Target, protoporphyrinogen oxidase from Bacillales (possibly a single domain): MTITVKTLERCNKETEETLAVETPEFLQQKLAYLKEHQEEFLYAASDDFANLKMDAVVLEFDETFKVYTALFGLRLQKKVSAQLKAYLRDNLKGMLGSSSAMFAGDEGIWEINVALDAMKGFSGEETIQQAYELLLGFVTGMLGEIEGQ

Starting design, a 64-residue minibinder: SERELAKMVPKVVTSLEQKGLIEEYDEDDLEFYEELAEKVMEKIDERGLKSPEDFLDIIKEALQ

Folding the sequences together gives this model.
Amino acid sequence: MTITVKTLERCNKETEETLAVETPEFLQQKLAYLKEHQEEFLYAASDDFANLKMDAVVLEFDETFKVYTALFGLRLQKKVSAQLKAYLRDNLKGMLGSSSAMFAGDEGIWEINVALDAMKGFSGEETIQQAYELLLGFVTGMLGEIEGQ
Amino acid sequence: SERELAKMVPKVVTSLEQKGLIEEYDEDDLEFYEELAEKVMEKIDERGLKSPEDFLDIIKEALQ
């Protein structure tokens, strides 16, 4: 499956200012770009995310845990908390900083933070496109388990 | 920084719960973790941070 992005922006972590608006060609860049530019994060909007109940996705290298991390909102009800947390526990390697999930009651959305390094199939040699595709597969599995109840 | 702590604290708490090192937390709310991160920052400012074990101890104390 090939992701199609509507927008792809490199941003500064501290100021959140857009440094550059990138073309889809940037998806072919190595994910390691984010490790080499740790003061940046990558912001992406896509219908592929929206189809999985996700908001825009932030990718960045987490300097504290030394992992590539994805941050996104997930439009699921608060009542799925146990199923959501079970999925994160059962489908990520047991490493420090592998995930968090917090419900933002004023927005009605889960704020999810997951380490790509903890996902099955992660190698560290992915392109940015491949990293997004890994994430989409992970969330597809999550929705399949939660909605299959 | 406060921004980094806001991301770090929930991940550490989640990891501690998954390892059975603390009791499962019933609070899912973003506001709870924001307040927790503020408490953690205050404790770090008071005592300093010498090791990763100090950080875990600080988080455990803030959860009380």
């Amino acid at each position: 499956m090939t992701i199609t992005v509507k927008t792809l922006e490199r941003c500064n972590k501290e100021t959140e200012e857009t440094l550059a608006v990138e073309t889809p060609e940037f998806l072919q860049q190595k994910l390691a770009y984010l490790k080499e530019h740790q003061e940046e994060f990558l912001y992406a909007a896509s219908d592929d995310f929206a189809n999985l109940k996700m908001d825009a996705v932030v990718l960045e290298f987490d300097e504290t845990f030394k992992v590539y991390t994805a941050l996104f909102g997930l439009r699921l009800q608060k009542k799925v908390s146990a199923q959501l947390k079970a999925y994160l526990r059962d489908n990520l390697k047991g490493m420090l900083g592998s995930s968090s999930a917090m419900f933002a009651g004023d927005e009605g959305i889960w704020e999810i933070n997951v380490a790509l390094d903890a996902m099955k199939g992660f190698s560290g040699e992915e392109t940015i496109q491949q990293a997004y595709e890994l994430l989409l597969g992970f969330v597809t599995g999550m929705l399949g388990e939660i909605e299959g109840q | 920084s406060e921004r980094e702590l806001a991301k770090m604290v929930p991940k550490v708490v989640t990891s501690l719960e998954q390892k059975g090192l603390i009791e499962e937390y019933d609070e899912d709310d973003l506001e709870f973790y924001e307040e927790l991160a503020e408490k953690v920052m205050e404790k770090i400012d008071e005592r300093g941070l010498k090791s990763p074990e100090d950080f875990l101890d600080i988080i455990k104390e803030a959860l009380q």

The site spanned a target sheet bearing M102, F103 and N113, loops bearing F65 and L96, and a helix bearing S81, K85 and R89. The binder lay against it mainly through helix 1, the following loop and the start of helix 2. All structures and binding outcomes were computed, and no affinity was measured. Each round modified the current lead, and changes were kept only when predicted binding improved.

In round 1, K11R and P52L were predicted to improve binding, and both were kept. In helix 1, R11 retained the lysine's hydrogen bonds to target T69 and the G97 backbone, lost the one to N113 and gained a salt bridge with D62. In helix 3, L52 reached target L96, where proline had made no steady contact. Either could have contributed.

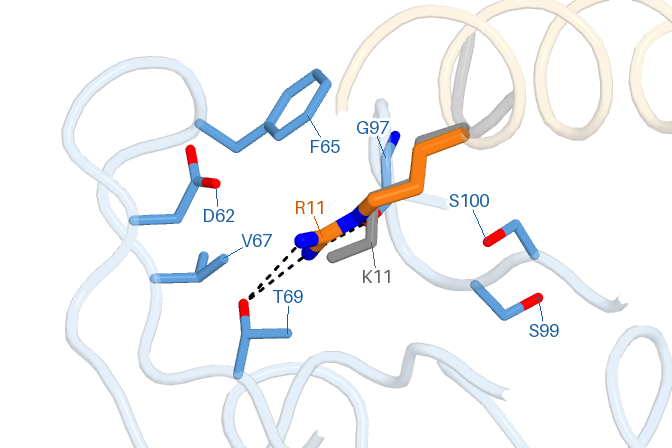
K11R near target D62, F65, T69 and G97, with the old side chain gray, the new one orange and target residues blue. Dashes in these pictures mark polar contacts in a single prediction; a bond that most other predictions lack is treated as absent in the text.

Once E4M and L52I were made in round 2, the binder was predicted to grip more tightly, and it became the current lead. E4, in helix 1, had sat near the like-charged target D62, whereas neutral M4 merely grazed T64. Since I52 lost the contact with target L96, relief of charge repulsion was the likelier explanation.

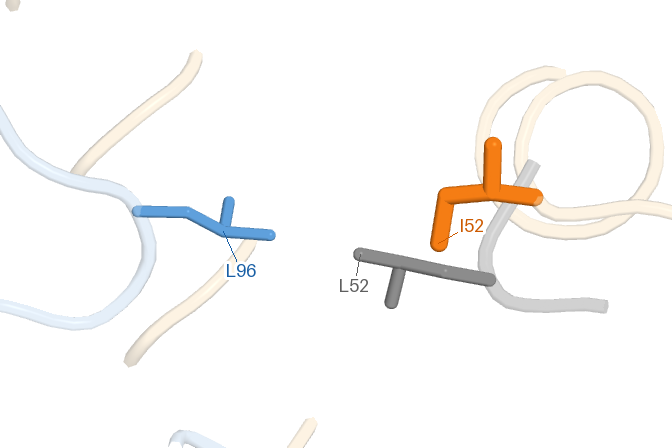
L52I beside target L96.

For the D28S variant of round 3, the interface was predicted to bind about the same, so D28 stayed. Serine at this loop position gave up a hydrogen bond to target S81 and a salt bridge with K85, but kept the backbone pairing with F103 and contact with W110. The aspartate's polar interactions appeared dispensable, perhaps because water competes for them.

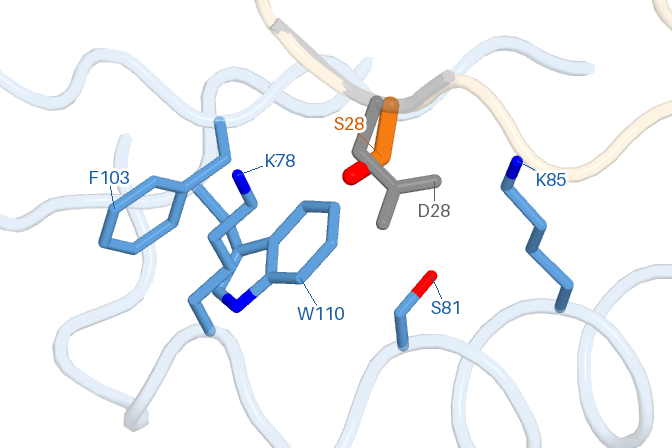
D28S near target S81, K85, F103 and W110.

In round 4, P10A, L30V and I52L strengthened predicted binding and were carried forward. A10 still touched target M102, while V30, in helix 2, preserved the contacts with M102, F103 and A104. L52 recovered target L96, and binder R3 gained a salt bridge with target E111. Replacing proline may have steadied helix 1 by restoring a backbone hydrogen-bond donor, although no change was isolated.

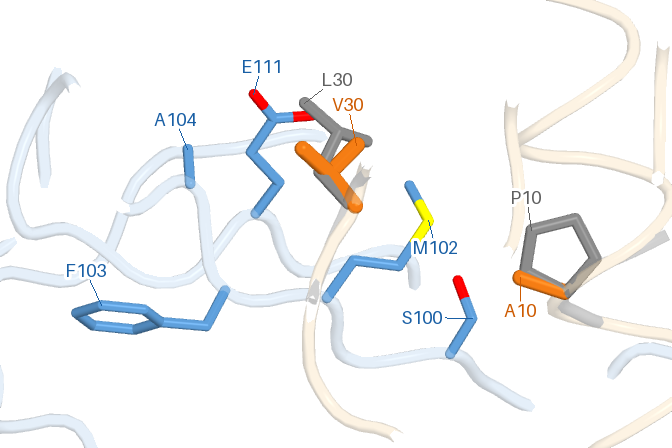
L30V and P10A near target M102, F103 and A104.

With R11N and T14R in round 5, the binder was expected to hold more loosely than the current lead. N11 hydrogen-bonded to target G97, S99 and N113 but no longer reached D62 or T69. R14, previously a marginal threonine in helix 1, engaged target K85 and S99, while binder S15 lost its bond to target G97. The new contacts apparently did not offset the losses.

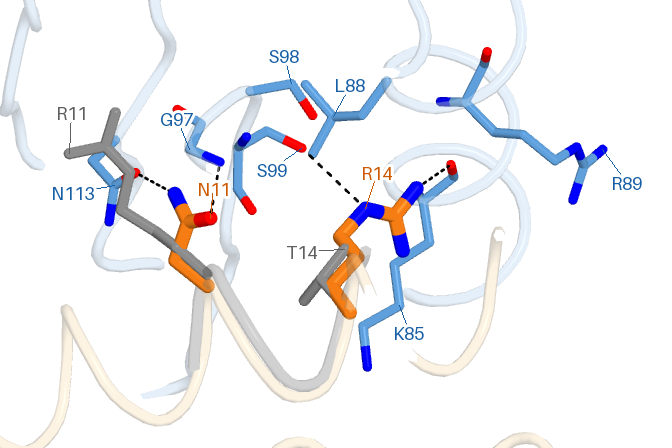
R11N and T14R near target K85, G97, S99 and N113.

For the round 6 variant, carrying R3E, R11Y, D28E and D29G, predicted binding was far worse. No reliable pose emerged, so new contacts could not be assigned. The changes removed the charged partners of target E111, D62 and K78 together, a plausible but unresolved cause.

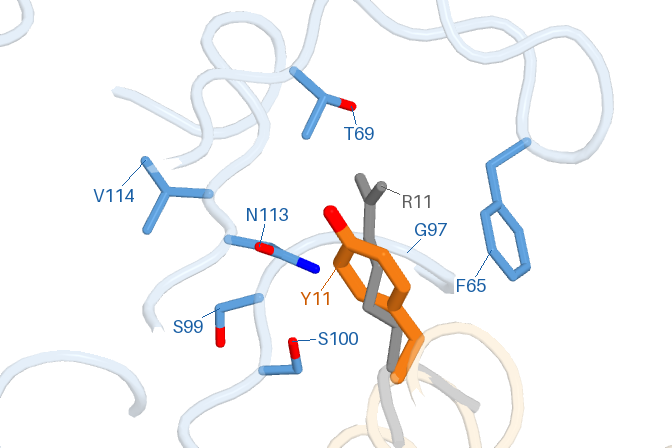
R11Y near target F65, T69, G97 and N113.

In round 7, M8Y and D28G made little difference to computed binding and were dropped. In helix 1, Y8 kept the methionine's contact with target F65, reached T64 and hydrogen-bonded to D62. G28 retained only the backbone pairing with target F103. This again suggested a dispensable side chain at position 28, although a gain and a loss could have cancelled.

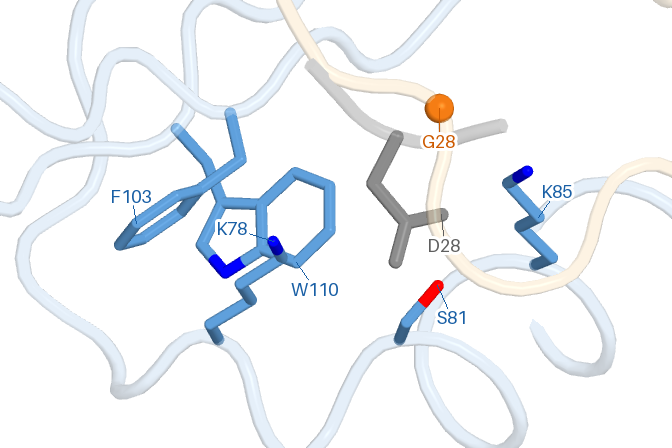
D28G near target S81, K85, F103 and W110.

Once R11V, S15A and D28L were made in round 8, the modelled grip loosened. V11 still touched target F65 and G97 but could not bond to D62 or T69. A15 lacked the hydroxyl that had bonded to the target G97 backbone, while L28 kept its pairing with F103. Given the earlier tolerance at position 28, the polar losses in helix 1 seemed more likely responsible.

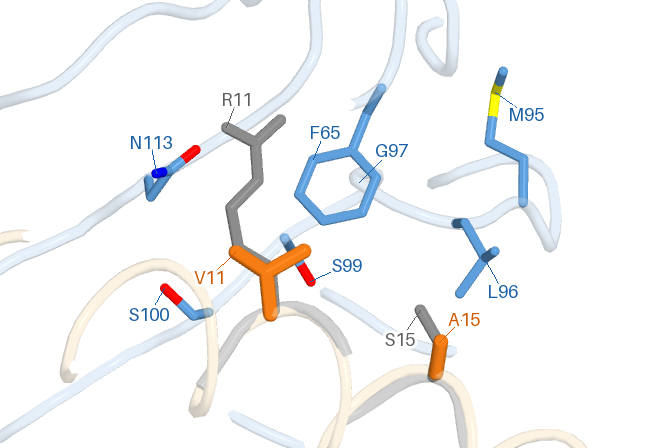
R11V and S15A near target F65, L96 and G97.

For the E2I variant of round 9, the interface was predicted to bind better, giving a new lead. Neither residue, near the start of helix 1, made steady contact with the target, so contacts did not explain the gain.

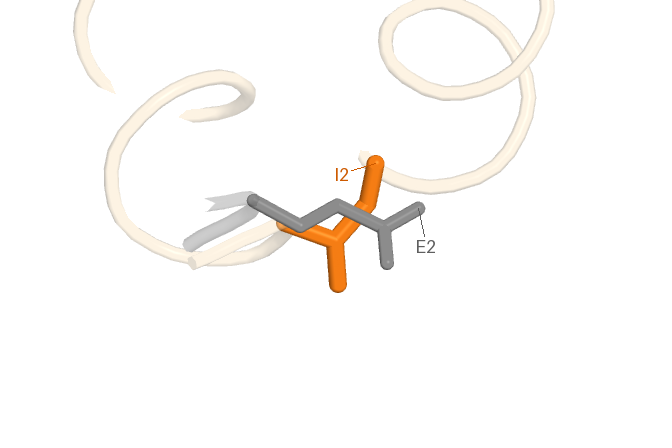
E2I, with no target residue close enough to be drawn.

In round 10, Q18E left predicted binding about the same and was not adopted. Both side chains rested against target R89 from helix 1. Despite its opposite charge, the glutamate formed no salt bridge there.

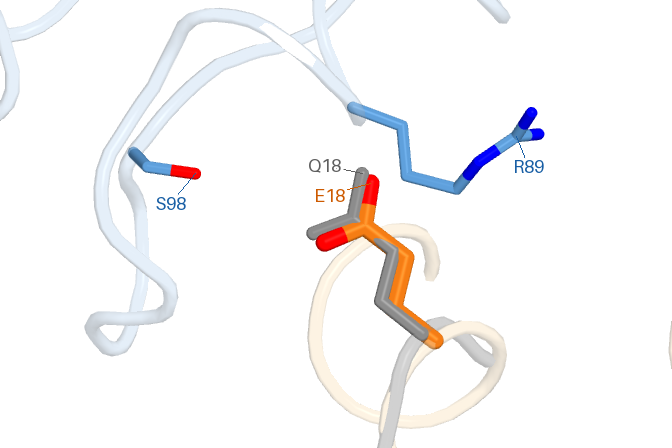
Q18E near target R89 and S98.

With Q18E, E27D and L52P in round 11, the binder was predicted to grip more loosely. E18 again lay against target R89. In the loop, D27 only brushed target K85, losing the backbone-mediated hydrogen bond of E27, and P52 lost target L96. Because Q18E alone had been neutral, the other changes were the likelier causes.

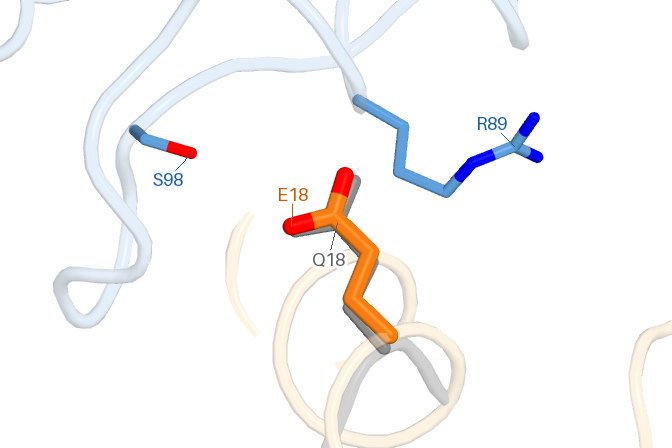
Q18E beside target R89 and S98.

For the round 12 variant, in which A10P, R11K and V30L restored starting residues, computed binding was far worse. P10 and L30 still touched target M102, but K11 lacked the arginine's bonds to D62 and T69. Binder R3 also lost its salt bridge with target E111. Both the lost bonds and the helical proline may have mattered.

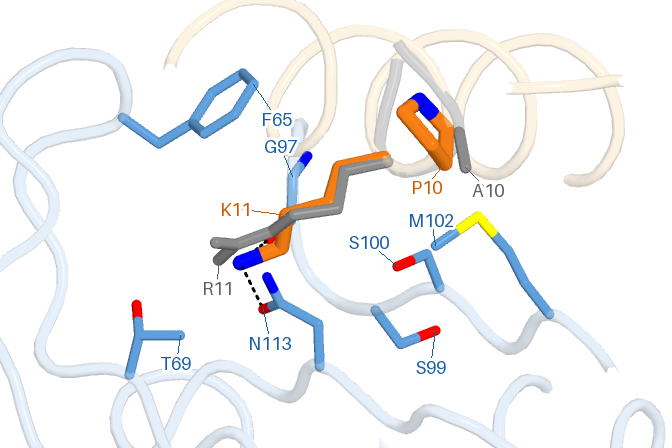
R11K and A10P near target F65, T69, M102 and N113.

In round 13, R3F, M8L, S15T and L56V were predicted to improve binding, and the variant became the current lead. In helix 1, F3 traded a salt bridge with target E111 for close contact with M102 and E111, and L8 touched F65 as well as T64. T15 kept a hydrogen bond to the target G97 backbone, and both it and V56, in helix 3, stayed against L96. Broader nonpolar coverage may have helped, but individual effects were unresolved.

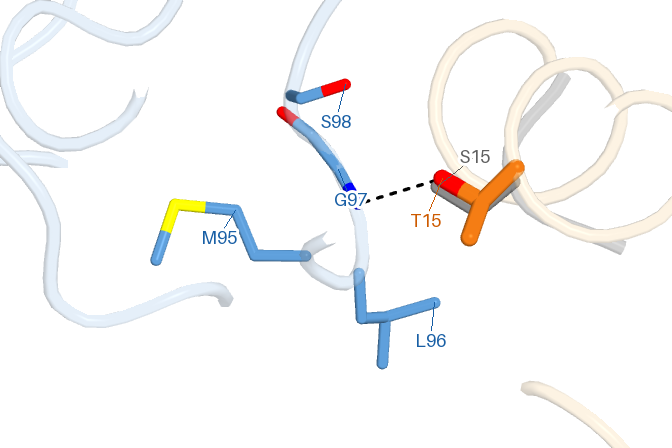
S15T near target M95, L96 and G97.

Once T15R and V30F were made in round 14, the expected grip was weaker. R15 lay along target G94, M95 and L96 without the hydrogen bond to G97. F30 lost target A104, and binder F3 lost target M102 and E111. The larger side chains may have fitted these close-set surfaces poorly.

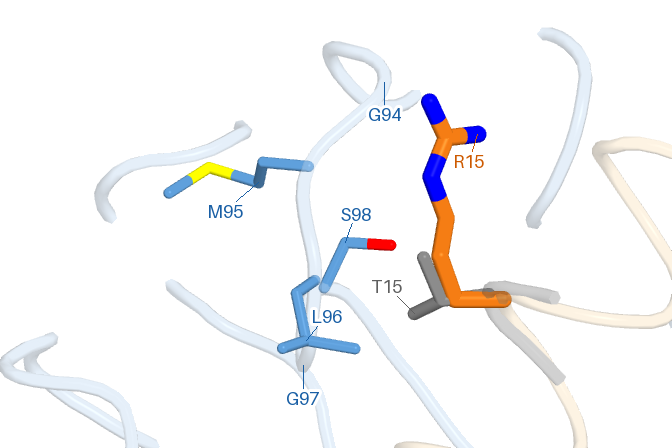
T15R near target G94, M95, L96 and G97.

For the A10L, K19H and L52V variant of round 15, the interface was predicted to bind far worse. The pose shifted, with L10 touching target S100, A101, M102, E111 and N113. H19, in helix 1, lost the lysine's slight contact with target G94, and V52 kept L96 but lost F65. Extra bulk at position 10 may have displaced the helix.

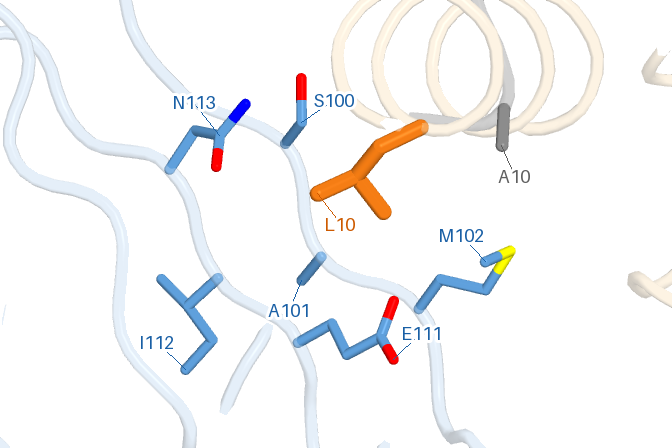
A10L near target S100, M102, E111 and N113, with the old binder laid onto the new pose.

In round 16, L8M, A10P, R11K and Q18E were expected to impair binding severely. M8, P10 and E18 kept their predecessors' contacts, but K11 again missed target D62 and T69, and binder F3 and V30 both lost contacts. The shared A10P and R11K pair may explain the resemblance to round 12.

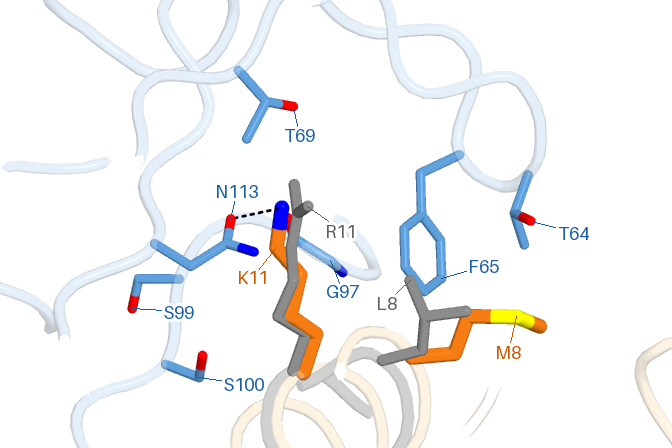
R11K and L8M near target T64, F65, T69 and N113.

With A6G, A10S, D28N and L52F in round 17, the modelled grip was far looser. G6, like the alanine, scarcely reached target M102, and S10 added a hydrogen bond to S100. N28 lost target K78 and K85, F52 lost F65, and binder F3 lost target M102 and E111. Glycine and serine favor helices less than alanine does, so helix 1 may also have been destabilized.

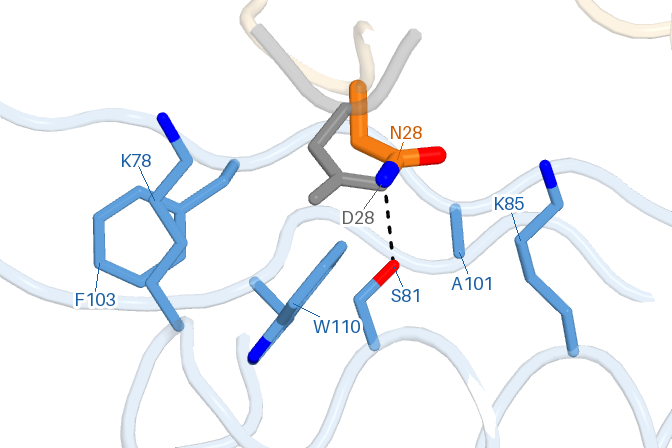
D28N near target K78, S81, K85 and F103.

For the K7R, D26N and V56Y variant of round 18, predicted binding was worse. R7, in helix 1, still touched target L71, Y56 still touched L96, and N26, in the loop, newly grazed K85. Binder F3 lost target M102 and binder R11 lost target S100, but the contacts did not identify the responsible change.

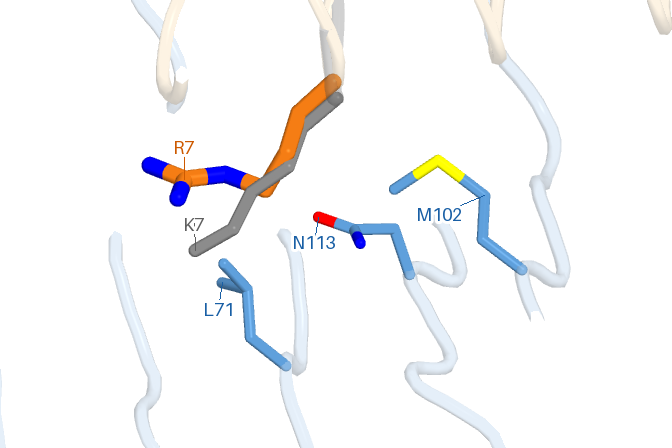
K7R near target L71, M102 and N113.

The best design came from round 13 and was predicted to bind far better than the start, with a confidently modelled interface. It carried E2I, R3F, E4M, M8L, P10A, K11R, S15T, L30V, P52L and L56V.

Final design: SIFMLAKLVARVVTTLEQKGLIEEYDEDDVEFYEELAEKVMEKIDERGLKSLEDFVDIIKEALQ

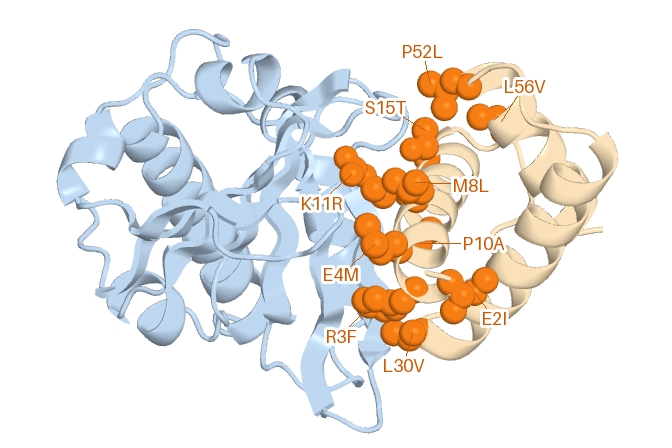
The final complex, with the target pale blue, the binder pale orange and side chains that differ from the start as orange spheres.

The predictions favored arginine at binder position 11, reaching target D62, T69 and G97, and a small hydroxyl side chain at 15 for the G97 backbone. Around target M102, they favored phenylalanine at binder 3, alanine at 10 and valine at 30. Leucines at binder 8 and 52 and valine at 56 covered the nonpolar patch of target F65 and L96. Binder 28 and 30 paired with target F103 through their backbones, and the side chain at 28 appeared to matter little.

Most of these preferences were inferred from combined changes. With that limit, the predictions argued against an acid at binder 4 near target D62, replacing R11, proline at 10, and bulky side chains at 10, 15 and 30.